Target: regulator of nucleoside diphosphate kinase, from Flavobacterium.

Target sequence: MKYGGLVVEKKEYEIVKKITSKEAKAADRAQKIAIEKLLTELKSAKLLSSADMPSDAVRLNSTVTFVIADLFRKRFKIVSPEQSDIAQNKLSILSPMGLALFGYSQDDVVEWQFPSGPNTIRIIQVDQDN

Starting minibinder: MDEKEIKERLKFFFEIMLNLSEPRNRKKILNVYNEMYNKLVDRVKTKRKKSSEEEVLEEVMEEFEEAIKKVVK

The two are predicted to dock like this:
Amino acid sequence: MKYGGLVVEKKEYEIVKKITSKEAKAADRAQKIAIEKLLTELKSAKLLSSADMPSDAVRLNSTVTFVIADLFRKRFKIVSPEQSDIAQNKLSILSPMGLALFGYSQDDVVEWQFPSGPNTIRIIQVDQDN
Amino acid sequence: MDEKEIKERLKFFFEIMLNLSEPRNRKKILNVYNEMYNKLVDRVKTKRKKSSEEEVLEEVMEEFEEAIKKVVK
Repeated sequence: MKYGGLVVEKKEYEIVKKITSKEAKAADRAQKIAIEKLLTELKSAKLLSSADMPSDAVRLNSTVTFVIADLFRKRFKIVSPEQSDIAQNKLSILSPMGLALFGYSQDDVVEWQFPSGPNTIRIIQVDQDN
Repeated sequence: MDEKEIKERLKFFFEIMLNLSEPRNRKKILNVYNEMYNKLVDRVKTKRKKSSEEEVLEEVMEEFEEAIKKVVK
């Protein structure tokens, strides 16, 4: 990890903890694994104010370009669940992939458990709104 | 590329599409996969030398993704 762990804005940290706690009761297996992994990583996350956040950290409303298994290149904006729209490349933060990427940074490699086995997600580029 | 490899690539792509969506969409994505799978495998298998098998596989994966986008949010 570029910054030694997850890097998360303080208000986004509270939002993510709240929505994952609420969702955990109805989560399917992939979402449960993603939530548990994220909550574990958040225990040692670096919490920063918005002004101090690195520009390459994955945040709510970041647009992320990433490559799965060195094969599939995707580009999605990470949004709240209410704004999810896969056809418009808006990826819910509560999707397994949204949970896997949150708080990582550009150039990081995320290890992820797919049903077919473990694989990698390489973060190529992180763009912020303004 | 043999039939087994084609099937494995399409299955893994299906898993990616599931992980890009929330659980409420799982059945819809599975239905699209079940409806399209054999047709997509057959198209990659029967292509002629005009394009590489890899290029045809990329085209069919995009077609699968577009079909999923029509039924999920």

All structures and binding effects described here were computed, and would need experiments to confirm them.

## Trial 1

F13A was predicted to be beneficial. This helix 1 position lost its contact with target F72, while binder E54, L57 and M58's precursor E58, all on helix 3, gained contacts with target L71. Removing the ring may have let helix 3 settle closer. F13A entered the parent sequence.

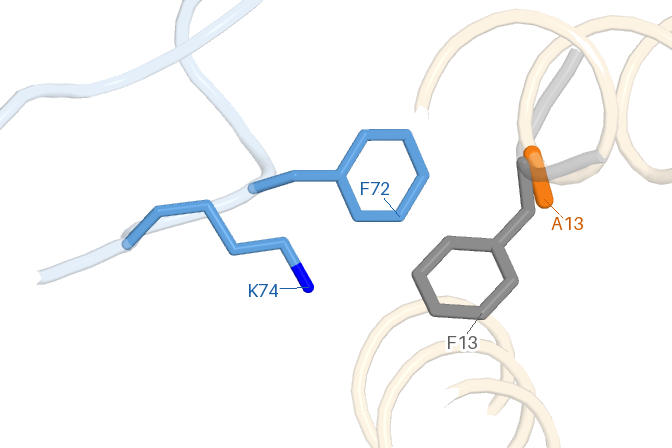
F13A near target F72 and K74, with the old side chain gray, the new one orange and target residues blue. Here and below, any dashes link polar atoms that lie close in one sampled model; the text goes by what most predictions agree on, which may be fewer bonds.

## Trial 2

With N19A/E58M, the modelled interaction got stronger. Binder A19 kept the backbone hydrogen bond to target M97, but gave up contacts with target P96 and F114 and a hydrogen bond to W112. Binder position 58 still met target L71, a nonpolar partner that may suit methionine better than glutamate. Neither effect was isolated, and both mutations were kept.

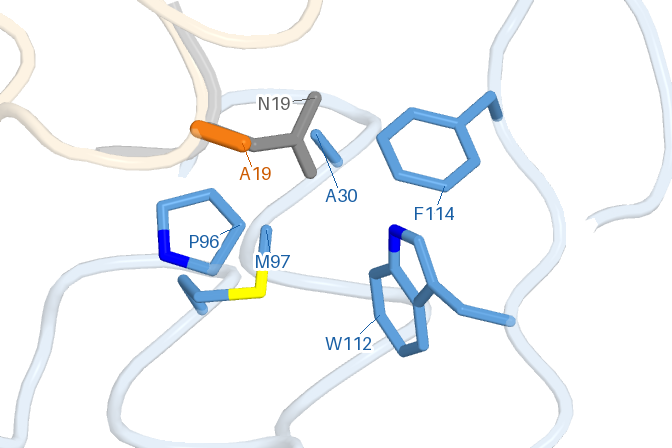
N19A with target A30, P96, M97, W112 and F114.

## Trial 3

E15W/L20R was strongly disfavored by the calculation, which could not place the binder reliably. In the parent sequence, helix 1 used E15 to hydrogen-bond with target S116 and L20 to nestle against target F76, L91 and M97. Lost hydrogen bonds or a charge in that hydrophobic patch could have been responsible.

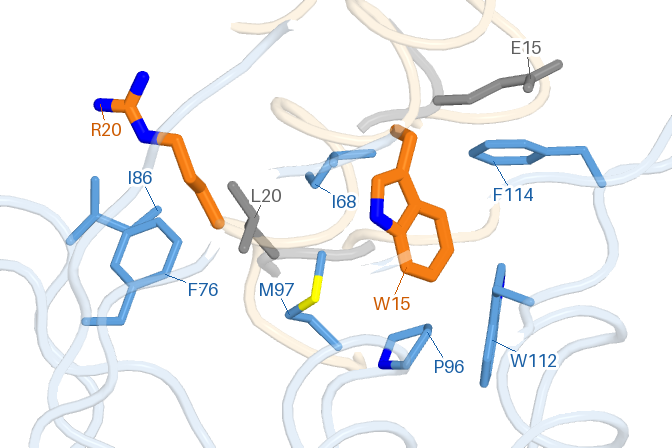
E15W/L20R with target I68, F76, I86, P96, M97, W112 and F114.

## Trial 4

L18H/E22Y was predicted to be very damaging. Binder position 18 only grazed the target, at P96 before and D28 after. In the binder's loop, Y22 reached target P81 and L94 and still touched S92, but lacked glutamate's hydrogen bond to it. Binder L57 and M61 lost target F72 and K74, respectively, suggesting a shifted helix 3.

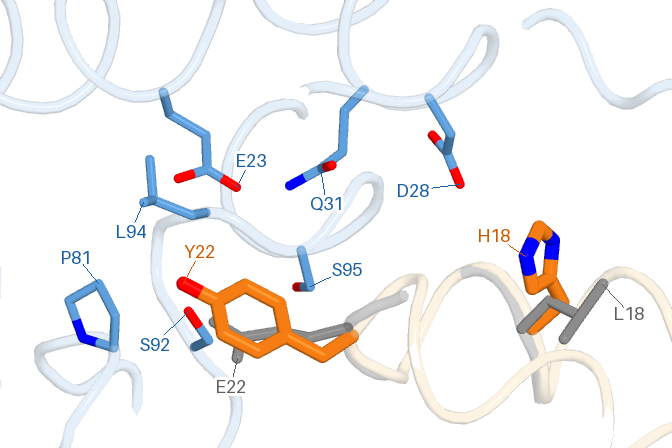
L18H/E22Y with target D28, P81, S92 and L94.

## Trial 5

The modelled interaction got weaker with E22L/E65D. Binder L22 traded the hydrogen bond to target S92 for contact with target L94, and D65 on helix 3 kept the salt bridge to target K74. Binder E54, L57 and M58 all lost target L71, which may explain the decline.

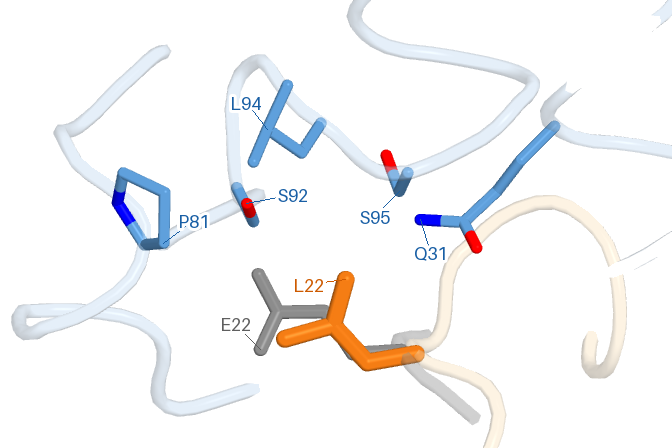
E22L with target Q31, P81, S92, L94 and S95.

## Trial 6

L20N was predicted to be highly deleterious, leaving no dependable binding arrangement. Asparagine is near leucine in size but polar, so the patch formed by target F76, L91 and M97 probably needs a hydrophobic partner.

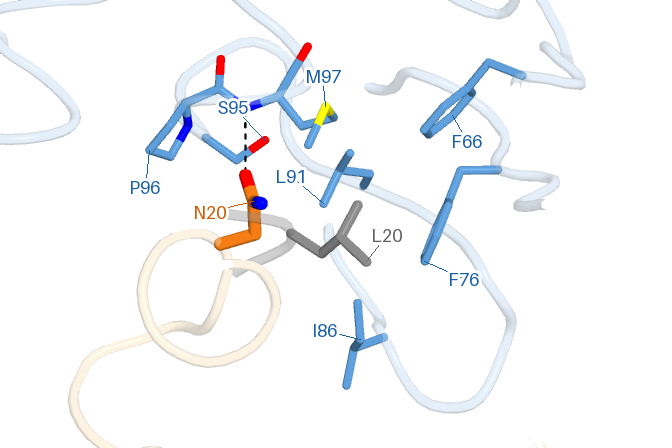
L20N with target F66, F76, L91 and M97.

## Trial 7

The calculation favored R9N/E22L. Binder position 9 had no persistent target contact in either form. Binder L22 lay against target S92 and L94, giving up the S92 hydrogen bond. It also removed a negative charge that had sat near target E23 in the starting design. Either change could have helped, though R9N may have contributed indirectly. Both mutations joined the parent sequence.

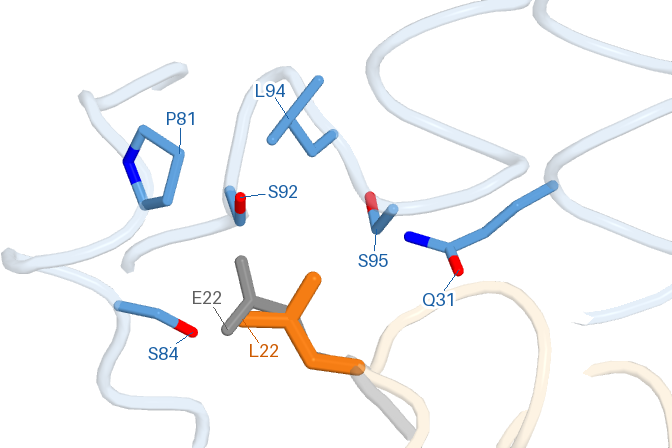
E22L with target Q31, P81, S84, S92, L94 and S95.

## Trial 8

E15A/A19L made the modelled interaction much weaker. Binder A15 still touched target P115 but lost the hydrogen bonds to the side chain and backbone of target S116. Binder L19 added contacts with target P96, M97 and F114, while binder F12 lost target I68 and N119. Missing hydrogen bonds, crowding by leucine, or both may have displaced helix 1.

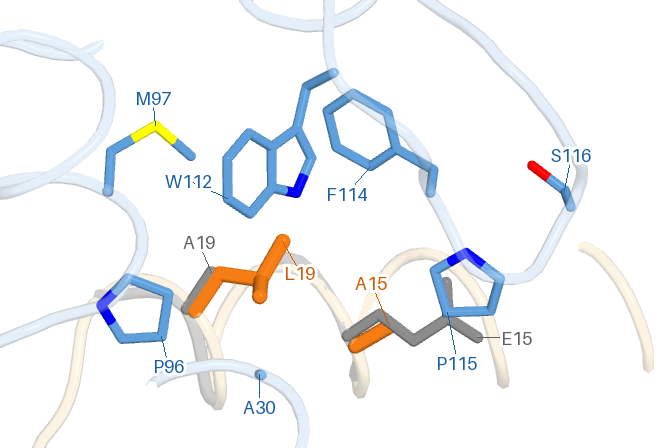
E15A/A19L with target P96, M97, F114, P115 and S116.

## Trial 9

F12L/M61A was predicted to be deleterious. On helix 1, F12 had spanned target I68, A69, F72, F114 and N119, whereas leucine reached only F72 and F114. On helix 3, A61 kept target F72 but lost K74. New contacts from binder A13, I16 and A19 apparently did not make up for the smaller side chains.

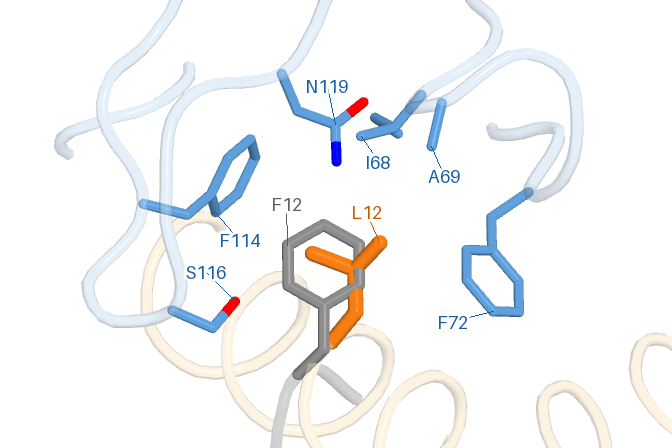
F12L with target I68, A69, F72, F114 and N119.

## Trial 10

L22Y/M61F was heavily disfavored by the calculation. Binder Y22 added contact with target P81 and a hydrogen bond to S92, and binder F61 retained target F72 and K74. Only the contact between binder L57 and target F72 disappeared, so the contacts do little to explain so large a decline.

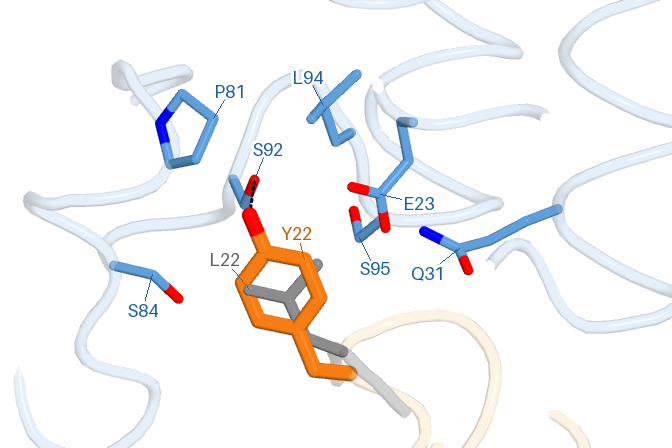
L22Y with target P81, S92 and L94.

## Trial 11

E65D alone was predicted to be very damaging. The salt bridge to target K74 survived, but binder K69 lost target I86 and its hydrogen bond to N89, and binder F12 lost target I68. Aspartate is one methylene shorter, so holding the bridge may have pulled other contacts out of place.

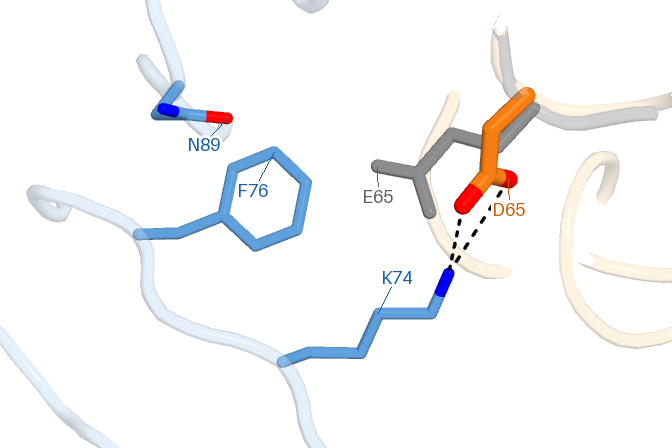
E65D with target K74, F76 and N89.

## Trial 12

P23Y/E54K weakened the modelled interaction. On helix 2, P23 had touched target D28 and Q31, while tyrosine kept only D28. Binder position 54 stayed against target L71 despite its reversed charge. The cost could lie in that reversal or in losing the compact, rigid proline.

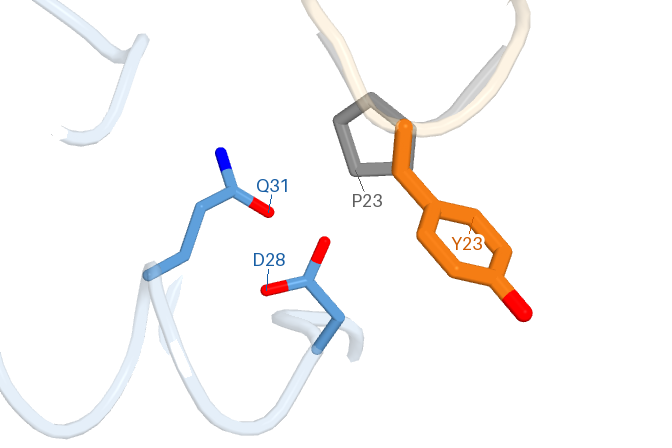
P23Y with target D28 and Q31.

## Trial 13

The calculation strongly disfavored E15V/I16M. Binder V15 could not form glutamate's hydrogen bonds to target S116. Its neighbor M16 kept target I68 and F72 and added K74. Elsewhere, binder F12 lost target N119, and binder E54 and L57 lost target L71, suggesting a disturbance that spread across helices.

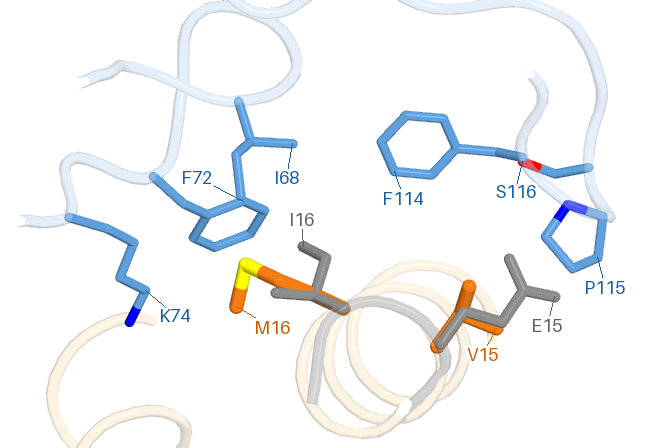
E15V/I16M with target I68, F72, K74, P115 and S116.

## Trial 14

F12M/M61Y was predicted to be highly deleterious. Binder M12 merely brushed the surface that phenylalanine had covered. Binder Y61 added a hydrogen bond to target K74, while binder K69 lost its bond to target N89. As in trial 9, losing the broad ring was a plausible cause, but position 61 changed too.

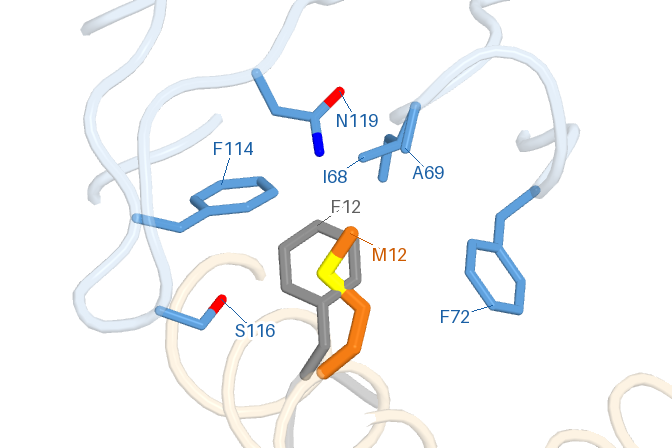
F12M with target I68, A69, F72, F114, S116 and N119.

## Trial 15

With E15L/E65D, the modelled interaction got much weaker. Binder L15 touched target P115 without bonding to S116, and binder D65 held its salt bridge. Binder F12 and K69 again lost contacts, although binder I68 reached target I86. E65D had been very damaging alone, so the share of E15L was unclear.

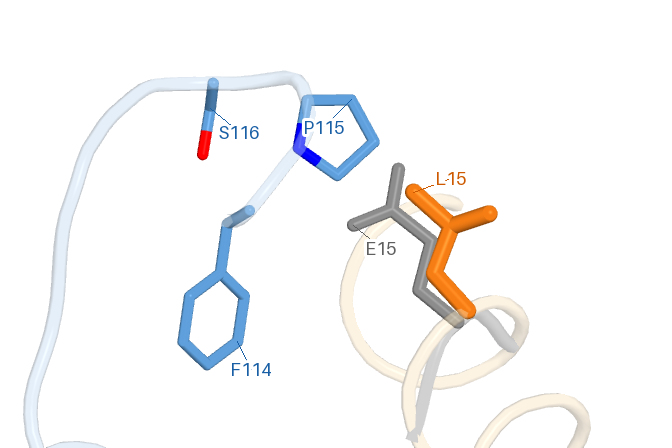
E15L with target F114, P115 and S116.

## Trial 16

K11R/V72L was disfavored by the calculation. Binder position 11 on helix 1 made no lasting target contact either way, and position 72, near the binder's C terminus, touched target I86 before and after. The contacts do not explain this result.

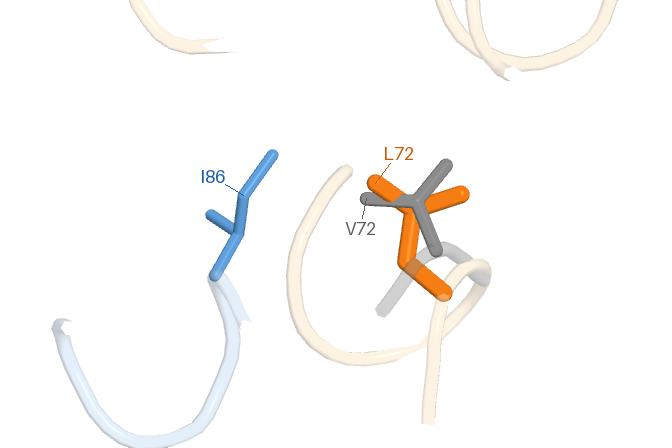
V72L with target I86.

## Trial 17

E15I/L20S was predicted to be severely damaging. Binder I15 lost the hydrogen bonds to target S116, and the small, polar S20 only skimmed the patch around target F76, L91 and M97. Binder L57 and M58 also lost target L71. The result fitted the hydrophobic requirement inferred in trial 6, without isolating it.

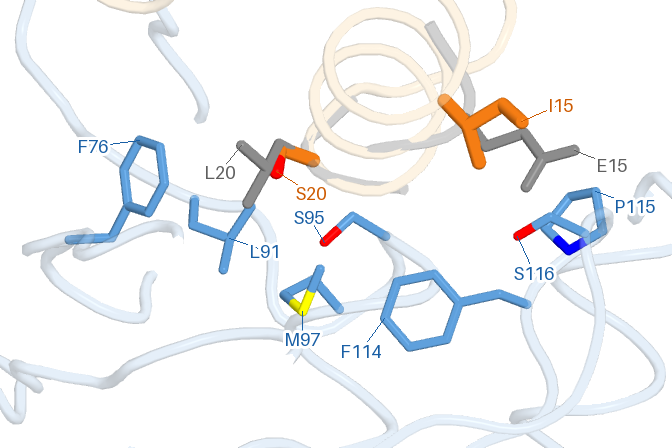
E15I/L20S with target F76, L91, M97, P115 and S116.

## Trial 18

L22M/E65D left the modelled interaction far weaker. Binder M22 kept target S92 and L94 and added S95. Binder D65 still paired with target K74, but binder F12 and K69 lost the same contacts as in trial 11, so E65D was probably sufficient to cause the decline.

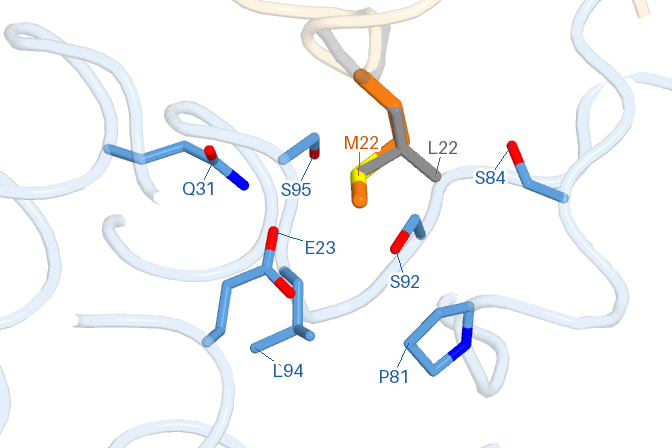
L22M with target S92, L94 and S95.

## Trial 19

E15A/L57K was predicted to be deleterious. Binder A15 lost the hydrogen bonds to target S116, and binder K57 kept target L71 but lost F72, a nonpolar surface that may suit leucine better. Binder M17 and M58 gained target I86 and F72, respectively, while binder F12 and M61 lost contacts. The parent sequence stayed unchanged.

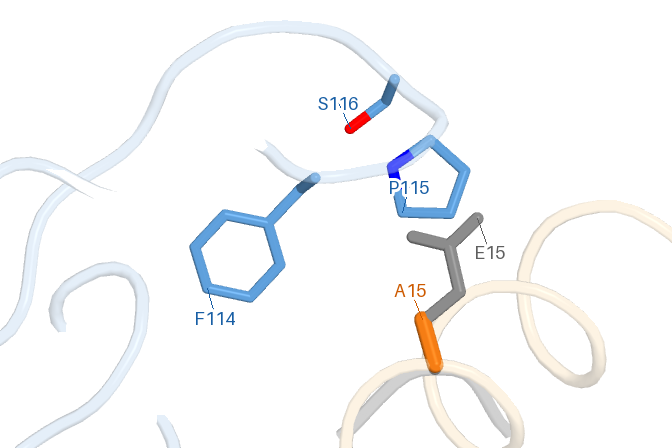
E15A with target F114, P115 and S116.

## Final design

The best design carried R9N/F13A/N19A/E22L/E58M. The calculation favored it far above the start and modelled its interface with confidence.

Final sequence: MDEKEIKENLKFAFEIMLALSLPRNRKKILNVYNEMYNKLVDRVKTKRKKSSEEEVLMEVMEEFEEAIKKVVK

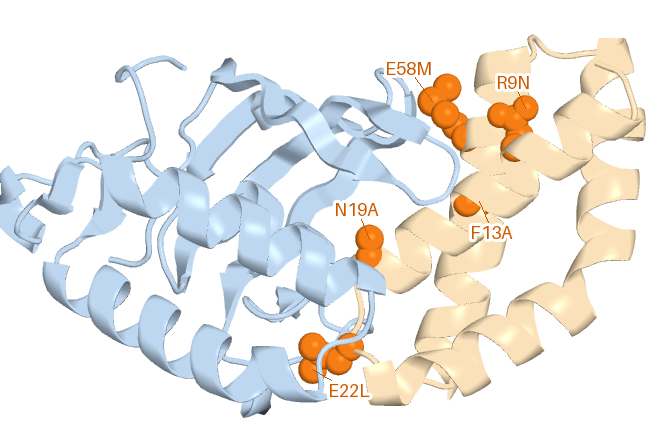
The final complex, with the target pale blue, the binder pale orange and side chains that differ from the start as orange spheres.

## What the target wants

On binder helix 1, the predictions favor a hydrophobic L20 against target F76, L91 and M97, an aromatic F12 against target F72 and F114, and I16 against target I68 and F72. They also favor E15 hydrogen-bonding to target S116, and accept a small A19 whose backbone bonds to target M97. Of these binder positions, only 20 was changed alone. Just beyond, the preferred design sets L22 against target L94 and a compact P23 against target D28 and Q31.

On helix 3, the predictions favor nonpolar L57, M58 and M61 over target L71 and F72, apparently helped by a small residue at binder position 13. They prefer the full reach of E65 to target K74, with binder K69 and V72 resting on target I86.

The clearest changes to avoid are a polar residue at binder position 20 and aspartate at 65. Paired mutations also argue against nonpolar replacements for E15, removing the F12 ring, and aromatics at binder positions 22 or 61, even where these add contacts.